Designing a Minibinder Against a Cd(II)/Pb(II)-Responsive Transcriptional Regulator

The starting design is a helical minibinder of 92 residues that lays its third and fourth helices across a largely helical face of a Cd(II)/Pb(II)-responsive transcriptional regulator. Nothing here is measured in the laboratory; every structure and outcome is computed.

Target sequence: MLIGELAKRTGCDTATIRFYERERLLPAPGRSEAGYRLYSQEHDTRLRFILRCRQLGMRLHEIRQLQELQTHPNRACDDIDALLERHIALVRQRITALNELEIKLHELRGCCRQKTKVGECGILTALTLPGAM

Starting binder sequence: GRAERGERRELARAARRFERLHQSGRASRREIADALDRAFDAAERVVRRSPRRAARLRELREFWRDFKRIYLAGGEQATMYLIDFVDLLLEL

The predicted pose of the binder on its target:
């Protein structure tokens, strides 16, 4: 398949697919008679694995470590545990920040009890100030 | 050499500035992209005496140019890759 079809199937843009190929997270593609890159089902499978790892917030070098462990299944899992602990901590931080954002949005909504002209609305005034977010 | 050590300290400072802006959650996409541009500029000074590393940096800058365009247009997927560019620059 050409890069455009792989991108459509996976939801991954072509710039990202080329980047993963160059960084050797994906194997080198084949070439068509016209010289276009040809990707296989293996590329689709590997790309989906990378995208799942990215959803967990993993960096390229961590994904590379996981790919290496897949080729050596007898290795100890301690490095994976450390990686997961870091990501769990990041997720907890994001949850806390989102909860605080929710509280701030409720407070901003309360600033404008009666809707009048836009220039008199406390919500827009608070959002306009530097550092409001 | 000694000049390179100073240039690597400048690159490390640019990387830390990027990380602070990115982690703050308050910086605009333009501010974050500008911070990464400055890290690329610092990295260029580090590698200027090594043709191999300079060629690698040019390649990374071409990828960053594409990702920057997507990122500034509001693409959420591009956000994940900004840290990867900093990691790759620090490895030069």
């Amino acid at each position: 398949m050409l890069i455009g079809e792989l991108a459509k199937r996976t939801g991954c843009d072509t710039a990202t697919i080329r980047f993963y190929e160059r960084e050797r997270l994906l194997p080198a593609p084949g070439r068509s008679e016209a010289g276009y890159r040809l990707y296989s089902q293996e590329h689709d499978t590997r790309l989906r694995f990378i995208l799942r790892c990215r959803q967990l917030g993993m960096r390229l070098h961590e994904i590379r470590q996981l790919q290496e462990l897949q080729t050596h299944p007898n290795r100890a899992c301690d490095d994976i545990d450390a990686l997961l602990e870091r990501h769990i901590a990041l997720v907890r931080q994001r949850i806390t920040a989102l909860n605080e954002l929710e509280i701030k949005l409720h407070e901003l909504r309360g600033c404008c009890r009666q809707k009048t002209k836009v220039g008199e609305c406390g919500i827009l005034t608070a959002l306009t100030l530097p550092g409001a977010m | 050499g000694r000049a390179e050590r100073g240039e690597r300290r400048e690159l490390a400072r640019a990387a830390r500035r990027f990380e602070r802006l990115h982690q703050s959650g308050r910086a605009s996409r333009r501010e974050i992209a500008d911070a990464l541009d400055r890290a690329f500029d610092a990295a260029e000074r580090v590698v200027r005496r090594s043709p191999r590393r300079a060629a690698r940096l040019r390649e990374l800058r071409e990828f960053w140019r594409d990702f920057k365009r997507i990122y500034l247009a509001g693409g959420e997927q591009a956000t994940m890759y900004l840290i990867d560019f900093v990691d790759l620059l620090l490895e030069l």

The binder's F63, F67, F85 and L88 gather around target F19, while Y81 hydrogen-bonds to target Y20 and M80 lies against target R54. Salt bridges surround this patch, joining the binder's R56, E59, D84 and D87 to the target's E23, R22, R54 and R59, respectively. Each candidate edits the best design so far and is compared with it. Residues belong to the binder unless marked as the target's.

The E59Q/D66N/D87Y variant probably binds far less strongly. No reliable bound structure emerges. E59 in helix 3 and D87 in helix 4 had paired with target R22 and R59, whereas D66 only grazed the target. Neutral replacements cannot form salt bridges, a plausible reason for the decline. The starting design stays.

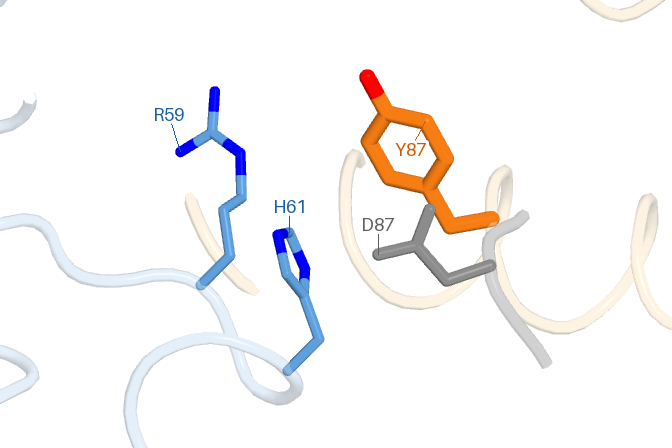
D87Y near target R59 and H61, with the old side chain in gray, the new one in orange and target residues in blue. These views use one predicted model apiece and draw its polar contacts as dashes; the text goes by what most predictions agree on, which may be fewer bonds.

Under F67M/M80G/Y81F, interaction with the target is predicted to be disfavoured. Methionine at 67 still reaches target A15, T16 and F19. In helix 4, however, glycine has no side chain to rest on target R54, and phenylalanine lacks the hydroxyl that bonded to target Y20. These losses may outweigh F81's new contact with target F19, and the edits are dropped.

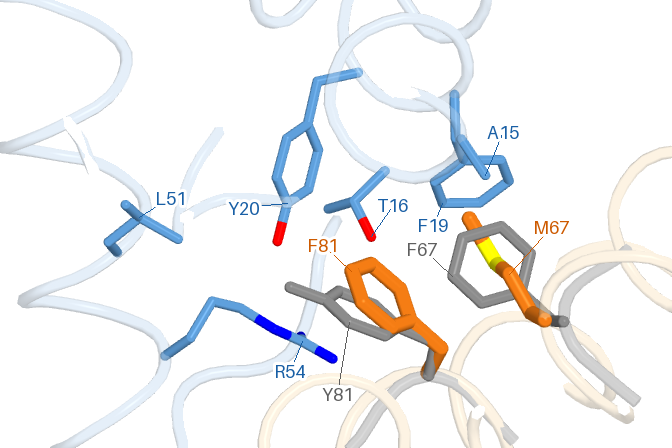
Y81F and F67M near target A15, T16, F19, Y20 and R54.

Once G75R/M80W/Y81N is introduced, the modelled interaction persists about unaltered. The loop arginine finds no lasting partner. W80 settles on target T16 instead of R54, and N81 gives up the tyrosine's contacts, only brushing target R54. A new salt bridge from E19 in helix 1 to target R59 may compensate. The starting design is retained.

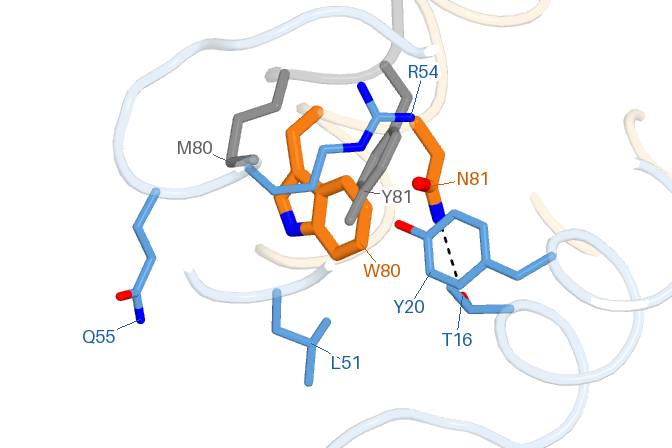
M80W and Y81N near target T16, Y20 and R54.

Against the target, E59D/I83V/L88V makes for a worse binder in the prediction. All three side chains become shorter. D59 still pairs with target R22 and V83 still touches target R59, but V88 no longer reaches target F19, and F67 loses that ring too. Although D84 gains contact there, thinner hydrophobic cover seems a likely cost. The edits are discarded.

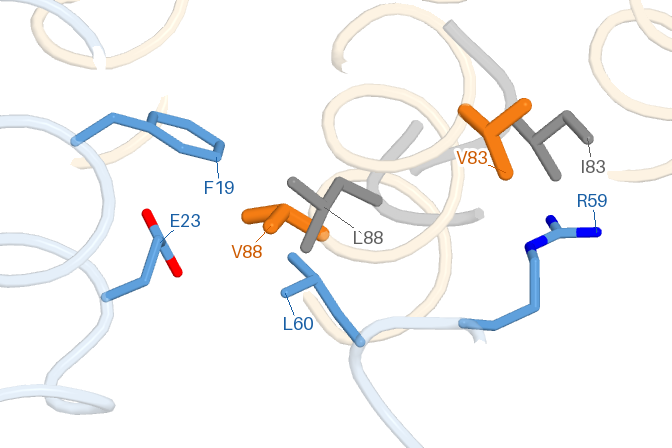
L88V and I83V near target F19, E23, R59 and L60.

Where E59M/Y81W/D84R is made, predicted affinity falls steeply. The binder has no dependable placement. Methionine cannot pair with target R22, tryptophan puts a larger ring where tyrosine bonded to target Y20, and arginine brings positive charge to the position that paired with target R54. Repulsion could contribute. Nothing is carried forward.

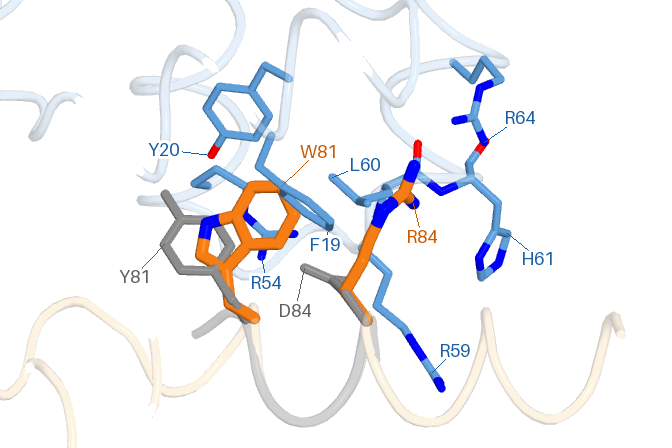
Y81W and D84R, laid onto the earlier design's pose, near target F19, Y20, R54 and L60.

As for I70L/M80W/Y81N, the binder is expected to end up binding better. W80 now lies against target R54 and Q55, keeping the backbone hydrogen bond to the former. The small amide of N81 hydrogen-bonds to target T16, Y20 and R54, and Q77 gains bonds to the backbone of target G11 and D13. L70, like the isoleucine before it, hardly meets the target. The same W80/N81 pair brought no gain alongside G75R, so its fit appears to depend on context. This becomes the best design so far.

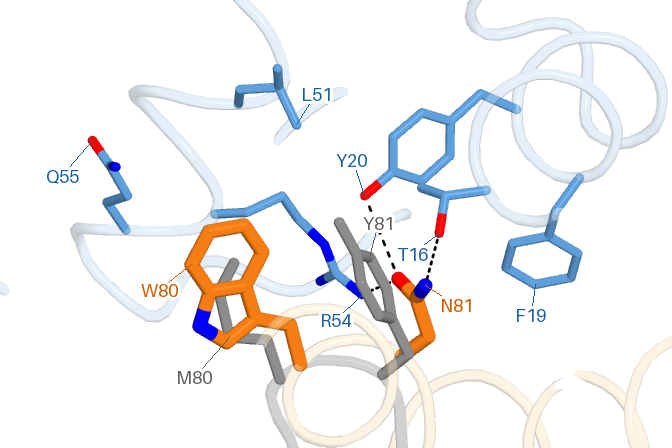
Y81N and M80W near target T16, F19, Y20, R54 and Q55.

The E76Q/W80G/D87Y variant probably binds much less strongly. Position 76 stays clear of the target. Glycine keeps the backbone bond to target R54 but forfeits the tryptophan's packing, and N81 loses its bond to that arginine. Y87 hydrogen-bonds to target R59 in place of a salt bridge. Lost surface and lost charge may both matter, and the candidate is set aside.

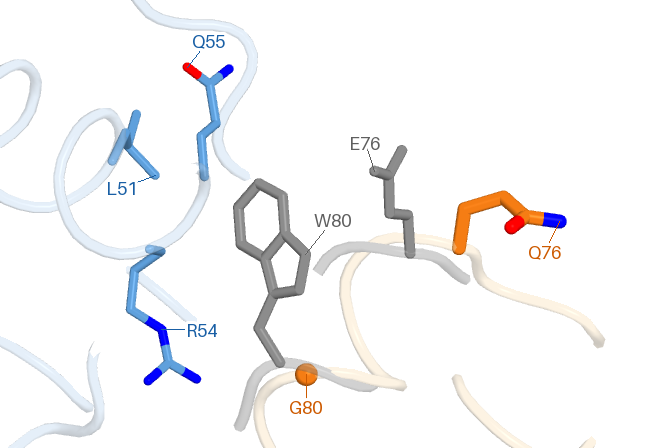
W80G and E76Q near target L51, R54 and Q55.

Under R56K/F67M/D84Q, interaction is predicted to be strongly disfavoured. No trustworthy complex is obtained. Lysine keeps the charge that faced target E23, and methionine at 67 preserved its contacts earlier. Suspicion therefore falls on neutralising D84, which paired with target R54 and bonded to the backbone of target L60, though the edit is not isolated. None of the three is kept.

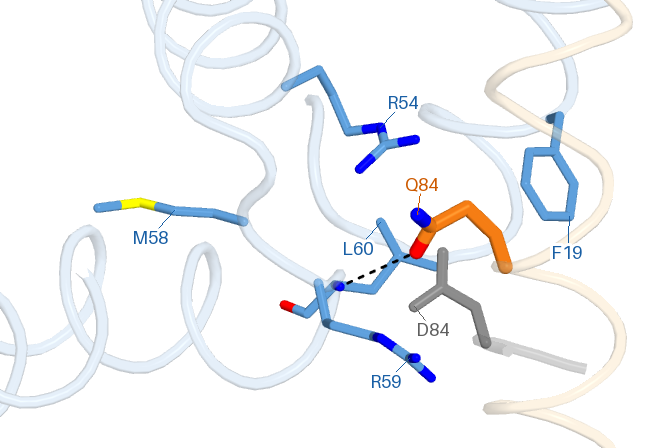
D84Q near target F19, R54 and L60.

Once R56N/E59Q/F67Q is introduced, the computed interaction weakens sharply. The docking becomes uncertain. These edits remove the charges that held helix 3 to target E23 and R22, and put a polar amide where a ring covered target A15, T16 and F19. The helix plausibly loses both kinds of grip, and the best design so far stands.

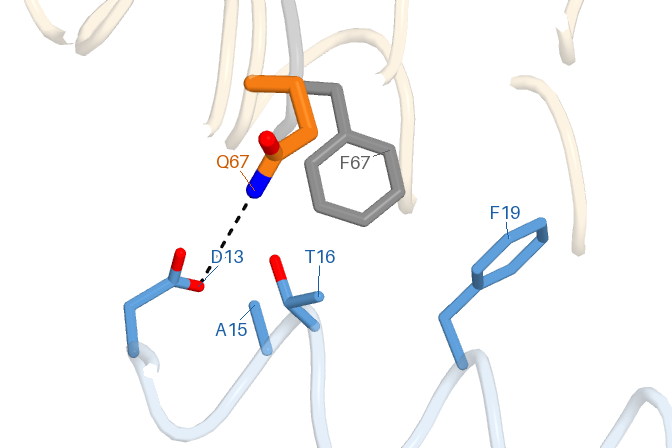
F67Q near target A15, T16 and F19.

Against the target, E59S/F63L/D84E is predicted to make a far worse binder. It has no well-defined bound position. Serine cannot replace the salt bridge to target R22, and leucine offers less surface than the ring that spanned target R18, F19 and R22. Glutamate keeps the charge at 84, but its extra length may fit poorly beside target R54 and L60. The edits are dropped.

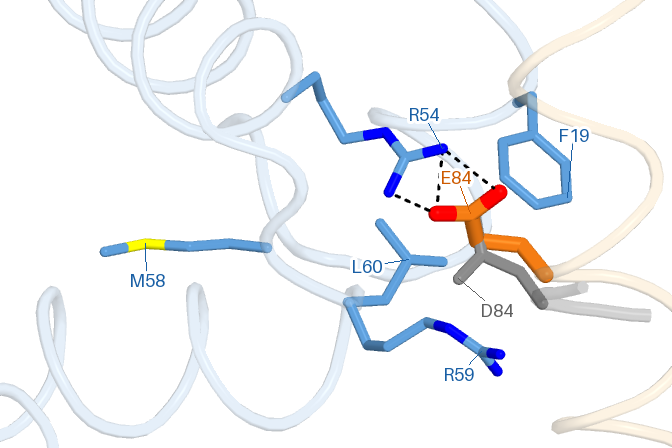
D84E near target F19, R54 and L60.

Where W80Q/N81P/F85L is made, expected affinity plunges. No convincing arrangement is found. Glutamine removes the broad ring from target R54, and leucine trims the side chain on target F19. Proline cannot reproduce N81's side-chain hydrogen bonds and tends to distort a helix, making it a reasonable suspect. This candidate is not adopted.

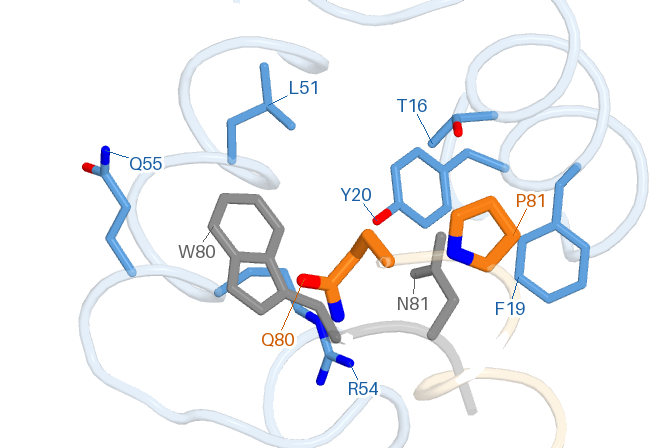
N81P and W80Q near target T16, F19, Y20 and R54.

As for E19R/W80Y/L88N, the binder ends up binding much worse in the prediction. Its placement is unreliable. E19 had been pairing with target R59, which an arginine would be expected to repel. Tyrosine shrinks the ring on target R54, and asparagine makes a hydrophobic contact with target F19 polar. Any of these could hurt, and none is retained.

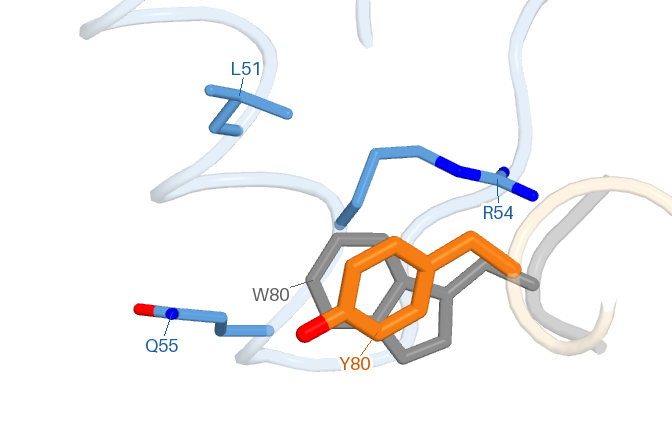
W80Y near target L51, R54 and Q55.

The E59F/I83L/D84R variant probably binds far more weakly. It yields no credible complex. Leucine is a modest change beside target R59, but the other edits remove the acids paired with target R22 and R54. As before, a hydrophobic residue at 59 with arginine at 84 seems ill-suited to this basic surface. The best design so far is unchanged.

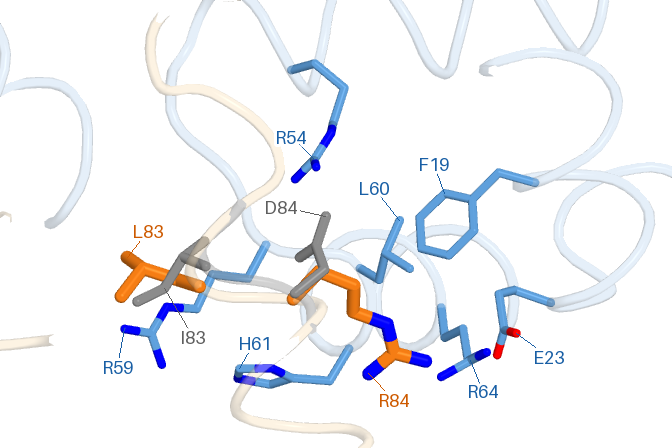
D84R and I83L, laid onto the earlier design's pose, near target R54, R59 and L60.

Under L21A/A78V/F85L, interaction is predicted to be favoured. Position 21 in helix 1 and position 78 in helix 4 make no lasting target contact, and L85 rests on target F19 as the phenylalanine did. W80 trades target Q55 and its backbone bond to target R54 for contact with target G57. L88 reaches target L60, while N81 lets go of target Y20. Helix 4 may be seated more comfortably, but the contacts do not clearly explain the gain. All three edits are carried forward.

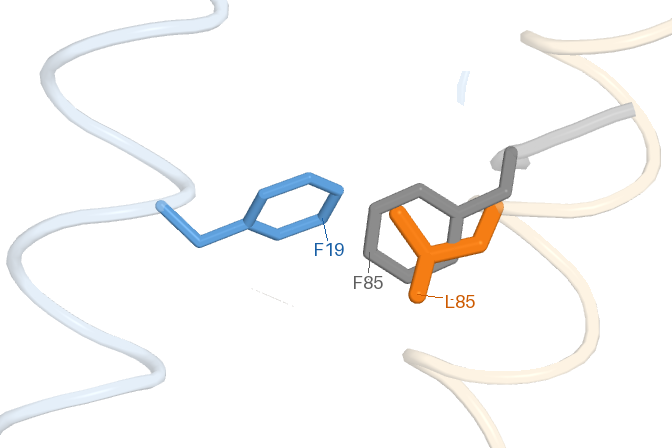
F85L beside target F19.

Once D66I/G75R/L90V is introduced, the modelled interaction strengthens. I66 only skims target A15, as the aspartate did, and position 90 stays off the interface. The loop's R75 now forms a salt bridge with target D13, while W80 adds packing on target M58 and N81 on target T16. The bridge is an attractive explanation, but the same arginine found no partner earlier, so it may need the surrounding edits. This is the new best design so far.

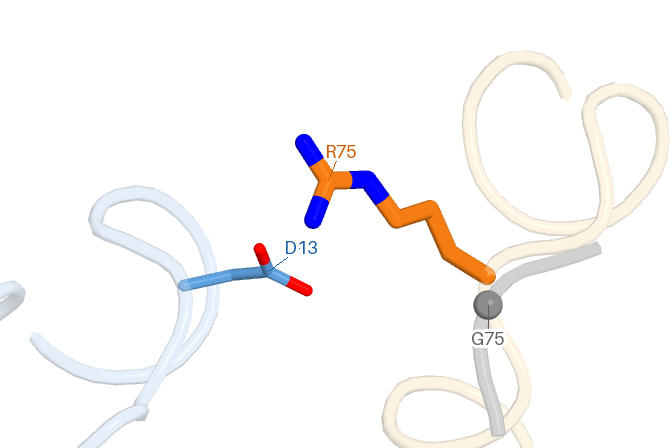
G75R beside target D13.

Against the target, L70M/D84A/D87Q makes for a worse binder by prediction. M70 gains contact with target D13. Alanine still touches target F19 but loses target L60 and the bridge to target R54, and Q87 exchanges the bridge to target R59 for a hydrogen bond to target H61. Q77 and W80 shift as well. The new contacts apparently do not repay the lost charge pairs, and the edits are discarded.

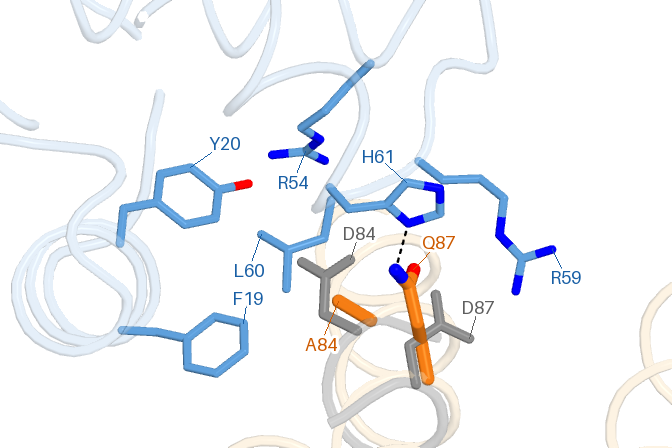
D84A and D87Q near target F19, R54, R59, L60 and H61.

Where I66L/W80Q/N81F is made, computed affinity drops heavily. L66 loses an already marginal contact. Q80 touches target R54 but no longer G57 or M58. F81 lies against target T16, F19 and Y20, yet cannot keep the hydrogen bond to T16. Q77 also releases target G11, and L85 leaves target F19, suggesting that the new ring displaces its neighbours. The edits are not kept.

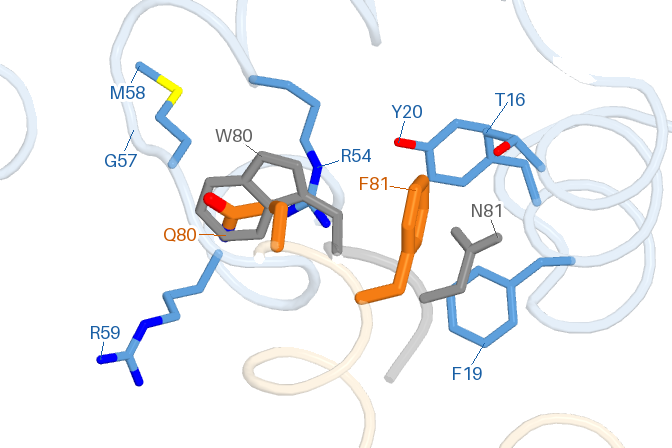
W80Q and N81F near target T16, F19, Y20, R54, G57 and M58.

The best design overall carries L21A/D66I/I70L/G75R/A78V/M80W/Y81N/F85L/L90V. It is predicted to bind far better than the starting design, with a confidently modelled interface.

Final binder sequence: GRAERGERRELARAARRFERAHQSGRASRREIADALDRAFDAAERVVRRSPRRAARLRELREFWRIFKRLYLAGREQVTWNLIDLVDLLVEL

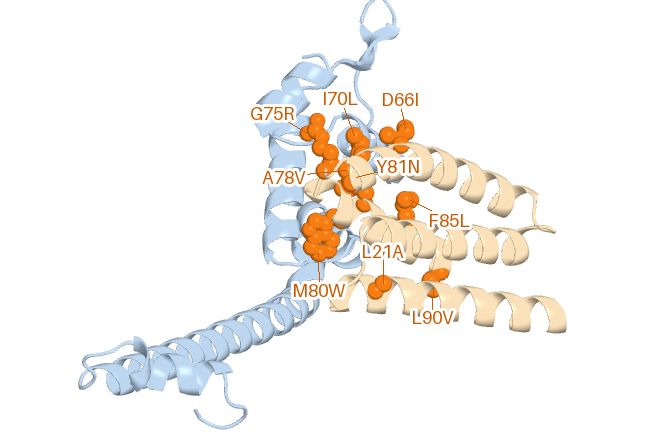
The whole final complex, with the target in pale blue, the binder in pale orange and side chains that differ from the start as orange spheres.

Because the edits come in groups, lessons about single positions remain inferences. The predictions favour a hydrophobic cluster on target F19, supplied by F63, F67, L88 and position 85, where leucine suffices. They favour a broad tryptophan at 80, against target R54, G57 and M58, beside a small polar asparagine at 81 that bonds to target T16. Around these they favour matched charges: E59 for target R22, D84 for target R54, D87 and E19 for target R59, R56 for target E23 and, in a suitable setting, R75 for target D13. Q77 adds hydrogen bonds to the backbone of the neighbouring target loop.

The predictions disfavour candidates that neutralise or reverse those acids, make the F19 cluster polar, shorten L88, replace W80 with something smaller or put proline at 81. Even candidates that keep the charge but change the length at 59 or 84 fare worse, so the native reach of E59 and D84 is the safer choice.